# Minibinder variants against a BON domain-containing protein

The target is a BON domain-containing protein from the Terrabacteria group, possibly a single domain of it. Its binding site combines helical surface with neighbouring loops, and the binder is a 79-residue minibinder.

Target sequence: MESEHVRQEVYQIVVKGHLDSEWSDWFDGLTITLVDNGETILSGPVVDQTALHGVLIKIRDLGLPLLSLTRTETGRESKSNSLVHQEEEGCAG

Starting binder sequence: SSPKLERYMEILEKFYLKFKEESKKMSRKEAEDMHNRKEKIYLFMSNKGLKEKKDKEEEKKVYLKFAKKRLKLIKKLPQ

Folding the sequences together gives this model.
């Protein structure tokens, strides 16, 4: 039986510049990952579009150029390798 | 001063310069909202980002200087 469940979309946001991990609290708990090339990745679940825009506004307000914004699906079903019907390209292992 | 304090001081100056330019095209209410968003960022920087009391006091002095300038600009805007 299909039941209600709440799923939050997971985002990965890359900005130019470094933010110390202390800024995670400012961004509602998004994970902060520093990249050696001077970039920062903000990643994690975002409850809705309003919250996403709030994060983007905070990035703008800090003066950090936005480099990319990517949404990752959650709860995605995986396909079994044993299902020949679905045909997986057997090249890359 | 510490490198983190210097970075935060640059942020505070950028807040004022951007506000000065953008507020020219805003209503007073819009400019007040922008000012209030900058105040929230300052409070985070002071409370969470800086560890030394002397650094927090220096940041506060600079913030208050620029906040006063922003408020003067807001008073010149139409309702």
């Amino acid at each position: 039986m299909e039941s209600e469940h709440v799923r939050q979309e997971v985002y990965q946001i890359v900005v130019k510049g470094h933010l110390d991990s202390e800024w995670s609290d400012w961004f509602d708990g998004l994970t902060i990952t520093l990249v050696d090339n001077g970039e920062t990745i903000l990643s994690g679940p975002v409850v809705d579009q309003t919250a996403l825009h709030g994060v983007l506004i905070k990035i703008r307000d800090l003066g950090l150029p936005l480099l990319s914004l990517t949404r990752t699906e959650t709860g995605r079903e995986s396909k079994s390798n044993s299902l020949v019907h679905q045909e997986e390209e057997g090249c890359a292992g | 001063s510490s490198p983190k304090l210097e970075r935060y001081m640059e942020i505070l100056e950028k807040f004022y310069l951007k506000f000065k330019e953008e507020s020219k095209k805003m209503s007073r209410k819009e400019a007040e909202d922008m000012h209030n968003r900058k105040e929230k960022i300052y409070l985070f920087m002071s409370n969470k980002g800086l560890k030394e009391k002397k650094d927090k006091e220096e940041e506060k002095k600079v913030y208050l200087k620029f906040a006063k300038k922003r408020l003067k600009l807001i008073k010149k805007l139409p309702q």

One stretch of the target's site holds loop residues His18, Leu19 and Asp20, then helical Glu22, Trp23, Asp25 and Trp26. The other holds helical Ile57, Arg60, Asp61 and Leu62, then loop residues Gly63 and Leu64.

All structures and outcomes here are computed, not measured by experiment. Each design is compared with its parent sequence, the best one up to that point.

## Design 1: p.Lys40Asp

Lys40, on binder helix 2, lies against target Trp26. Of the parent sequence and the p.Lys40Asp variant, the better predicted binder is the parent.

The variant has no reliable bound model. Aspartate lacks lysine's long aliphatic stem and brings negative charge to an acidic site, and either could be the cost.

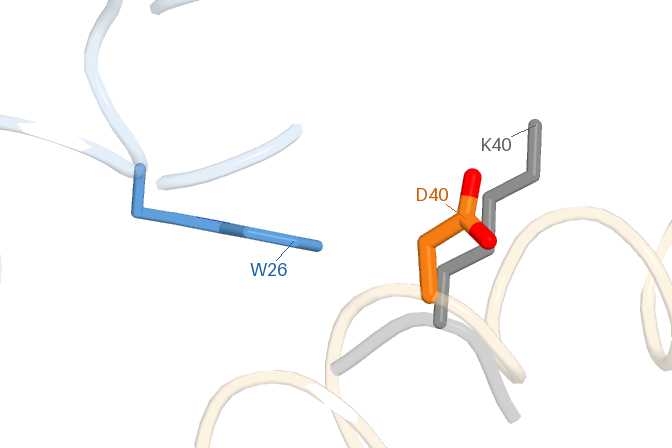
Binder p.Lys40Asp overlaid on the parent pose near target Trp26, with the old side chain gray, the new one orange and the target blue. In every panel, a dashed line is a polar contact in that particular model; some don't hold up in repeat predictions, and the text doesn't count them.

## Design 2: p.Arg7Phe and p.Ile41Arg

Binder Arg7, on helix 1, has no consistent partner, while Ile41, on helix 2, nestles among target Trp23, Trp26, Asp61 and Leu62. When p.Arg7Phe and p.Ile41Arg are introduced, predicted binding declines.

The new contacts are uncertain. A long, charged arginine probably suits this largely hydrophobic patch poorly, but the two effects cannot be separated.

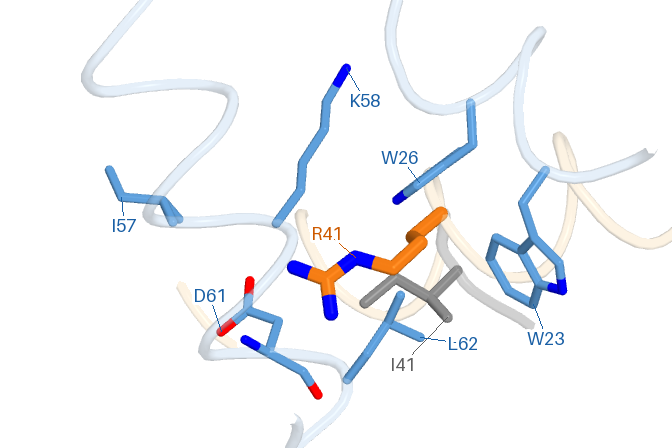
Binder p.Ile41Arg overlaid on the parent pose, with target Trp23, Trp26, Ile57, Lys58, Asp61 and Leu62.

## Design 3: p.Tyr8Met

Tyr8, on binder helix 1, rests against target Trp23. The sequence containing p.Tyr8Met is predicted to bind more loosely.

Methionine cannot be placed with confidence. It is hydrophobic, but a flexible chain may be a poor substitute for a flat, rigid ring beside tryptophan.

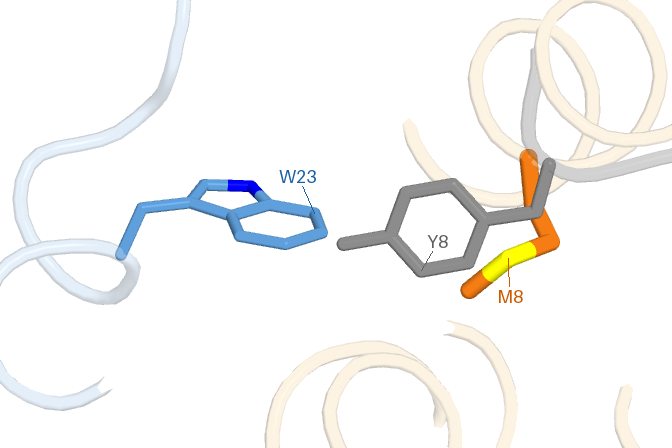
Binder p.Tyr8Met with target Trp23.

## Design 4: p.Lys48Asn

Lys48, on binder helix 2, forms a salt bridge with target Asp25. After p.Lys48Asn, the binder is expected to hold the target less tightly.

No dependable pose emerges. Neutral asparagine cannot keep the salt bridge and is also a poorer helix former, so either change may matter in this parent.

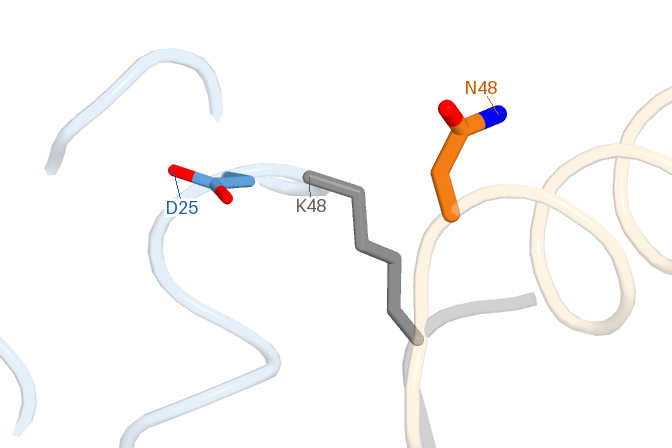
Binder p.Lys48Asn overlaid on the parent pose, with target Asp25.

## Design 5: p.Tyr8Phe and p.Phe15Asn

On binder helix 1, Tyr8 meets target Trp23 and Phe15 leans on target Asp61. The variant with p.Tyr8Phe and p.Phe15Asn is a weaker predicted binder than the parent sequence.

Its bound arrangement is unresolved. Position 8 loses only a hydroxyl, whereas position 15 trades a large nonpolar ring for a small amide. The latter is the bigger chemical change, though neither is tested alone.

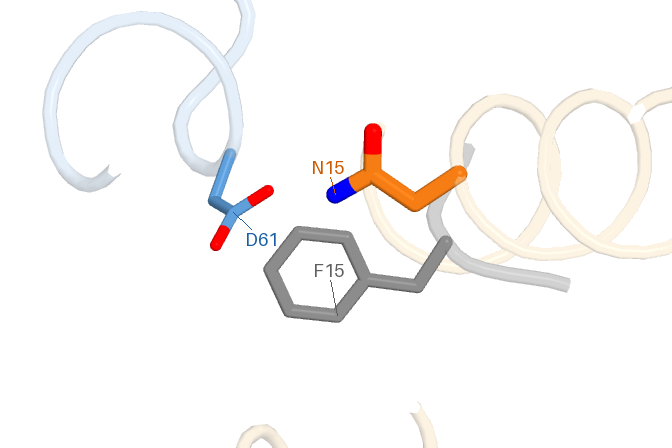
Binder p.Phe15Asn overlaid on the parent pose, with target Asp61.

## Design 6: p.Met45Gln

Met45, on binder helix 2, packs against target Trp23. For p.Met45Gln, computed binding deteriorates relative to the parent sequence.

The model is too uncertain to assign contacts. Glutamine has about the same reach, which suggests that a polar amide suits the tryptophan less well than a thioether does.

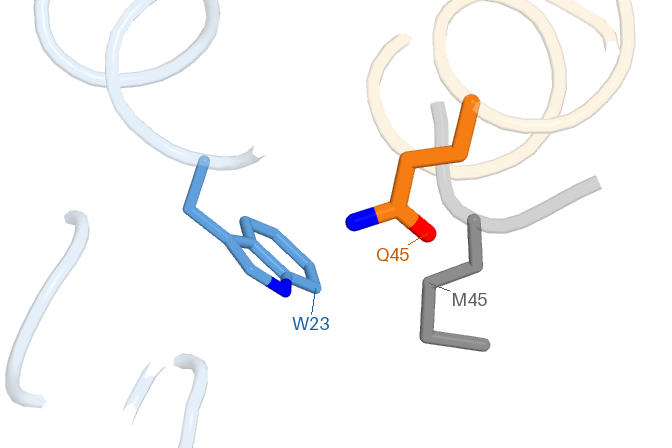
Binder p.Met45Gln overlaid on the parent pose, with target Trp23.

## Design 7: p.Met45Ile

The same binder methionine, beside target Trp23, now becomes isoleucine. Between the parent sequence and p.Met45Ile, the prediction favors the parent.

Again there is no trustworthy pose. Hydrophobicity alone seems insufficient, since isoleucine is nonpolar but shorter and branched. Together with the glutamine result, this suggests a need for both reach and a nonpolar tip.

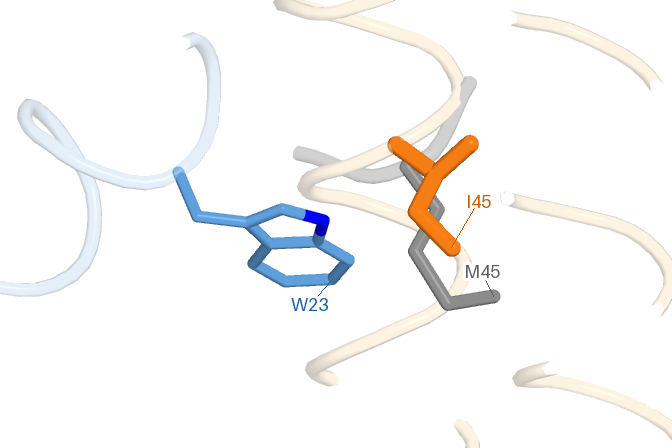
Binder p.Met45Ile with target Trp23.

## Design 8: p.Arg7His

Binder Arg7 makes no lasting contact with the target. When p.Arg7His is introduced into the parent sequence, predicted binding improves, and the mutation is carried forward.

His7 only grazes target His18. A compact ring may sit more easily by this loop in the present background, but so faint a contact does not really explain the gain.

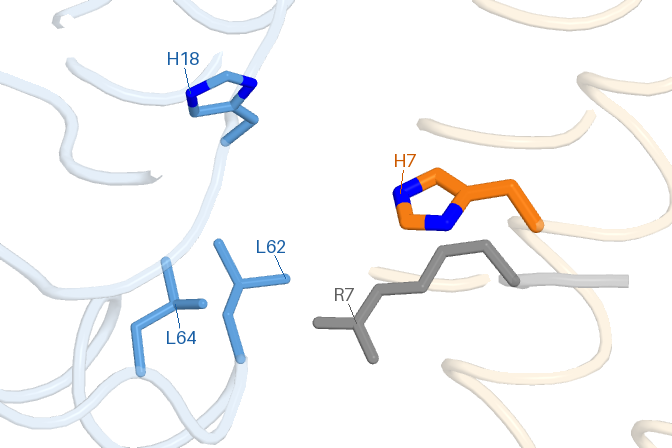
Binder p.Arg7His with target His18, Leu62 and Leu64.

## Design 9: p.Ile41Leu

Binder Ile41 contacts target Trp23, Trp26, Asp61 and Leu62. The sequence containing p.Ile41Leu is modelled as a looser binder than its His7-bearing parent.

Leucine's contacts cannot be established. Because the two residues are isomers, the loss points to shape: isoleucine's branch near the backbone may fit this patch more closely.

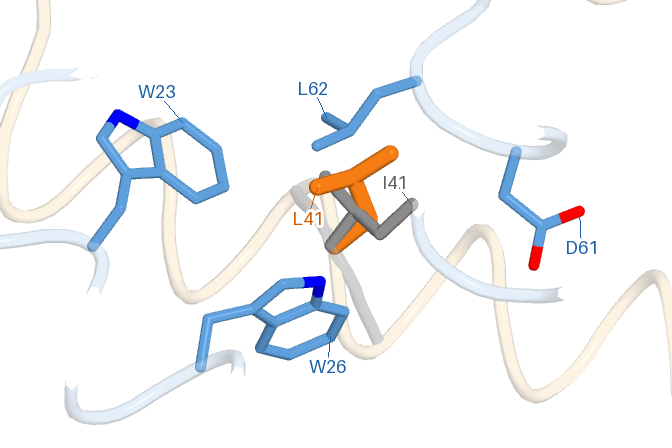
Binder p.Ile41Leu with target Trp23, Trp26, Asp61 and Leu62.

## Design 10: p.Met34Ser and p.Ile41Ser

On binder helix 2, Met34 has no stable target contact, while Ile41 sits among target Trp23, Trp26, Asp61 and Leu62. After p.Met34Ser and p.Ile41Ser, binding is expected to be far looser.

No reliable complex is obtained. A small, polar serine at 41 would leave the hydrophobic patch unfilled, in keeping with the other losses there. The change at 34 may contribute, and both serines could weaken the helix.

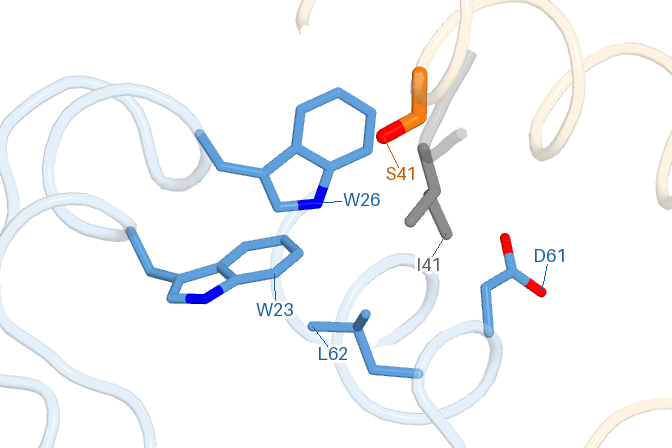
Binder p.Ile41Ser overlaid on the parent pose, with target Trp23, Trp26, Asp61 and Leu62.

## Design 11: p.Phe15Met

In the current parent sequence, binder Phe15 lies against target Leu62. The p.Phe15Met variant is a far stronger predicted binder and becomes the parent, carrying His7 and Met15.

Met15 keeps the Leu62 contact. Elsewhere on helix 1, binder His7 now packs against target His18, and binder Glu22 against target Arg60. Replacing a rigid ring with a pliable nonpolar chain plausibly lets the whole helix settle onto the target.

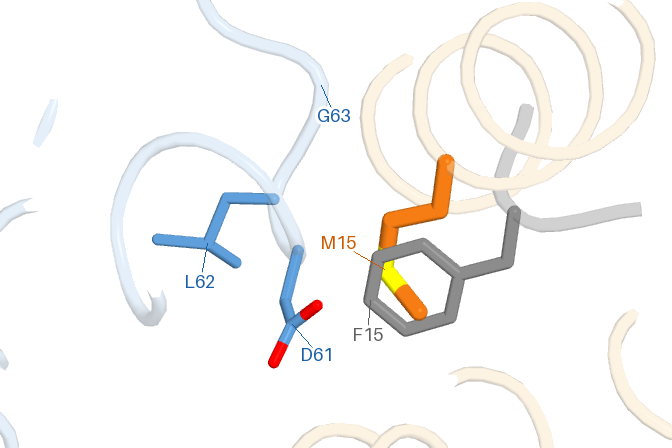
Binder p.Phe15Met with target Asp61, Leu62 and Gly63.

## Design 12: p.Arg37Lys

Arg37, on binder helix 2, both packs against target Asp61 and forms a salt bridge with it, close to the like charge of target Arg60. For p.Arg37Lys, computed binding deteriorates sharply.

Lys37 retains the salt bridge but not the packing. Binder Glu22 loses target Arg60, although binder Tyr8 gains packing against target Trp23. Charge alone appears insufficient, and arginine's broad, flat guanidinium probably supplies a fit that lysine cannot.

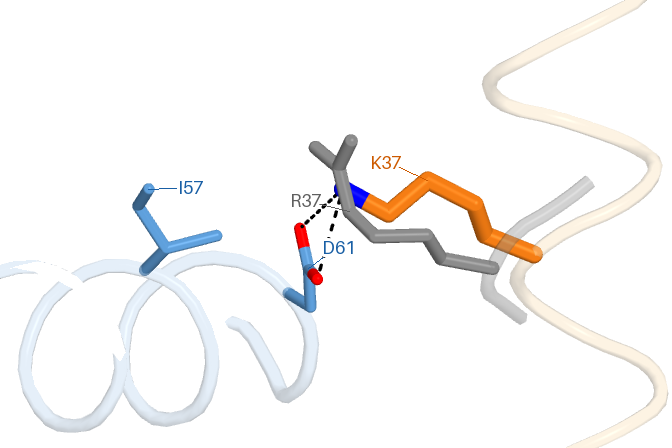
Binder p.Arg37Lys with target Ile57 and Asp61.

## Design 13: p.Tyr8Leu

In this parent, binder Tyr8 only brushes target Glu22 and Trp23. Of the parent sequence and p.Tyr8Leu, the parent is by far the better predicted binder.

Leu8 finds no consistent partner. Losing such light contacts hardly explains so large a drop. Since methionine also loses ground here, the ring may help to position helix 1.

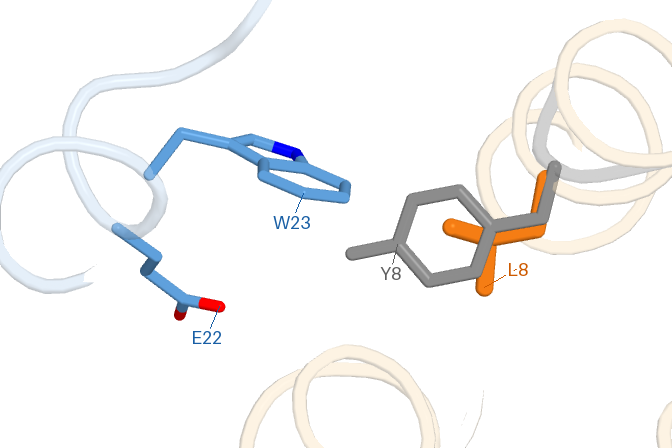
Binder p.Tyr8Leu with target Glu22 and Trp23.

## Design 14: p.His7Arg and p.Lys38Gln

Binder His7 rests on target His18 and hydrogen-bonds to its backbone, while binder Lys38, on helix 2, hydrogen-bonds to the backbone of target Asp61. When p.His7Arg and p.Lys38Gln are introduced, predicted binding improves. Both join Met15 in the parent sequence.

The restored Arg7 stays against His18 and exchanges the hydrogen bond for a salt bridge with target Asp20. Gln38 keeps the backbone bond, which needs no charge. Binder Lys18 and Met34 gain packing against target Arg60 and Asp61, respectively, while binder Lys40 loses target Trp26 and binder Phe44 loses target Asp25.

Arginine ranks below histidine in design 8, so Met15 may have changed what position 7 can reach. Alternatively, Gln38 may supply the gain, as neither mutation is isolated in this background.

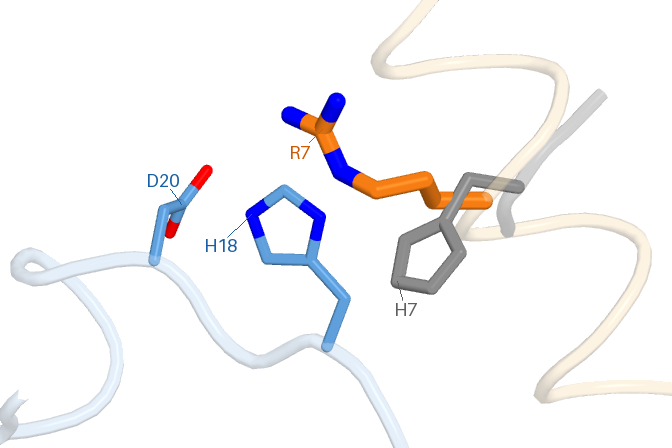
Binder p.His7Arg with target His18 and Asp20.

## Design 15: p.Phe44Asp

Phe44, on binder helix 2, lies against target Trp23 and Trp26. The sequence containing p.Phe44Asp is predicted to bind much more loosely.

Asp44 keeps only Trp26, while binder Arg7 and Glu22 lose their packing against target His18 and Arg60. A small carboxylate probably covers the tryptophans poorly and may be repelled by nearby target Glu22 and Asp25.

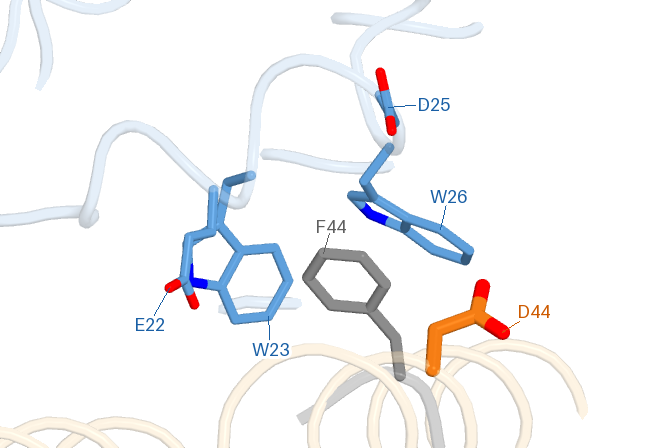
Binder p.Phe44Asp with target Glu22, Trp23, Asp25 and Trp26.

## Design 16: p.Phe44Leu

Binder Phe44, the partner of target Trp23 and Trp26, now becomes leucine. After p.Phe44Leu, the binder is expected to bind less tightly.

Leu44 still touches both tryptophans, and the loss is smaller than with aspartate. Nonpolar character seems to do part of the job, with the larger aromatic surface doing the rest.

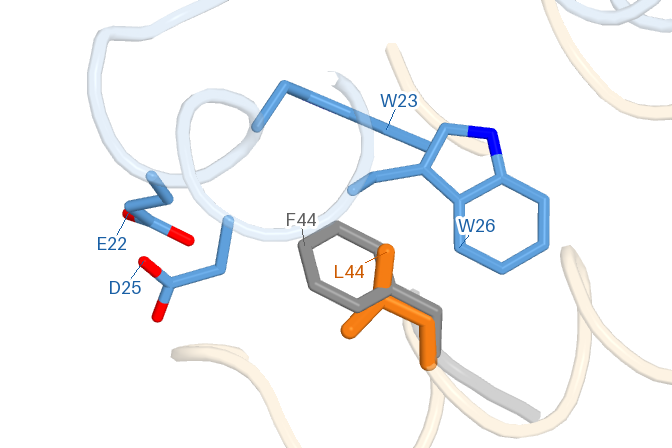
Binder p.Phe44Leu with target Glu22, Trp23, Asp25 and Trp26.

## Design 17: p.Glu22Asp and p.Lys48Glu

Binder Glu22 leans on target Arg60, and binder Lys48 now just skims the target's own Glu22. The variant with p.Glu22Asp and p.Lys48Glu is predicted to be about as effective a binder as the parent sequence, which is retained.

Asp22 keeps the packing and adds a salt bridge with Arg60, while Glu48 has no settled contact. A gain and a loss may cancel, or both may matter little here. Unlike in design 4, Lys48 has no salt bridge to lose.

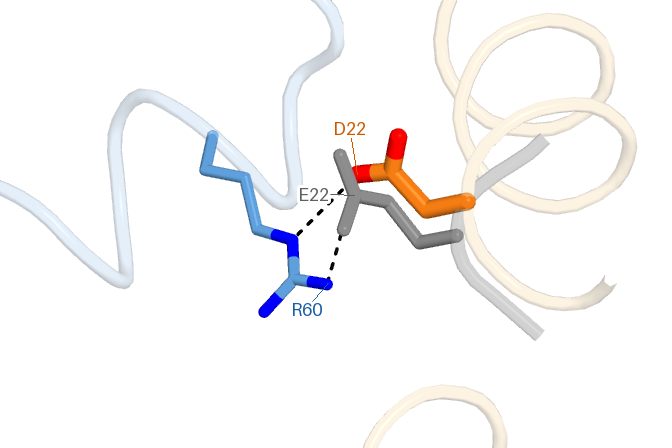
Binder p.Glu22Asp with target Arg60.

## Design 18: p.Met15Arg and p.Glu22Val

Binder Met15 and Glu22 pack against target Leu62 and Arg60, respectively. For p.Met15Arg with p.Glu22Val, computed binding deteriorates relative to the parent sequence.

Both contacts persist, and Arg15 adds a hydrogen bond to the Leu62 backbone. However, binder Lys4 loses its salt bridge with target Glu22, and binder Arg7 and Lys14 no longer pack against target His18 and Gly63. Either mutation may shift helix 1 enough to outweigh the new bond.

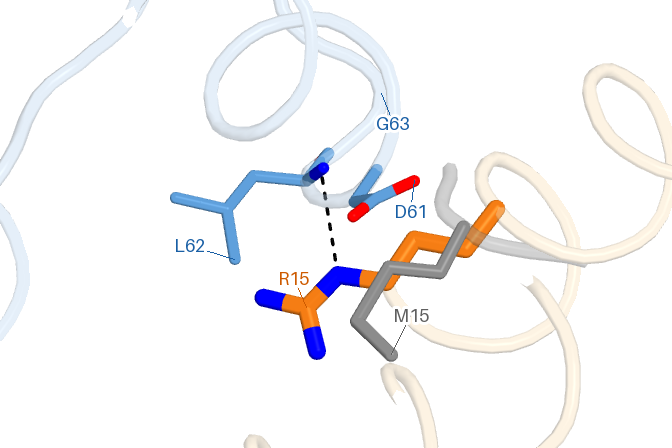
Binder p.Met15Arg with target Asp61, Leu62 and Gly63.

## The best design and what the target favors

Design 14 is the best overall, with a confidently modelled interface and far better predicted binding than the start. Because position 7 returns to arginine, its only net mutations are p.Phe15Met and p.Lys38Gln.

Final binder sequence: SSPKLERYMEILEKMYLKFKEESKKMSRKEAEDMHNRQEKIYLFMSNKGLKEKKDKEEEKKVYLKFAKKRLKLIKKLPQ

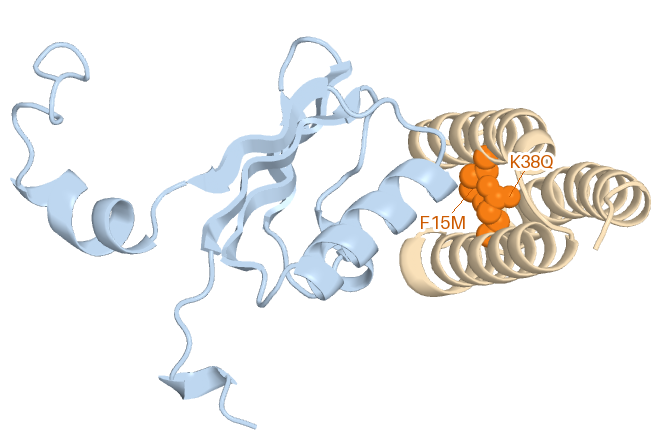
The final complex, with the target pale blue, the binder pale orange and the changed side chains, Met15 and Gln38, as orange spheres.

The predictions favor a closely fitted hydrophobic face on binder helix 2: isoleucine at 41 among target Trp23, Trp26, Asp61 and Leu62, an aromatic ring at 44 against both tryptophans, and methionine at 45 against Trp23. Beside this face, they favor arginine at 37, which packs against target Ile57 and Asp61 and forms a salt bridge with the latter. A neutral hydrogen-bond donor at 38 appears sufficient for the Asp61 backbone.

On binder helix 1, they favor flexible, nonpolar methionine at 15 against target Leu62, and keeping tyrosine at 8 despite its light contacts. Position 7 can engage the target's His18 loop with histidine or arginine, and the preference may depend on the surrounding sequence.

The predictions argue against polar or charged residues in the hydrophobic face, and against aspartate at binder position 40. They also warn against assuming that similar residues are interchangeable: p.Ile41Leu, p.Met45Ile, p.Phe44Leu and especially p.Arg37Lys all weaken modelled binding.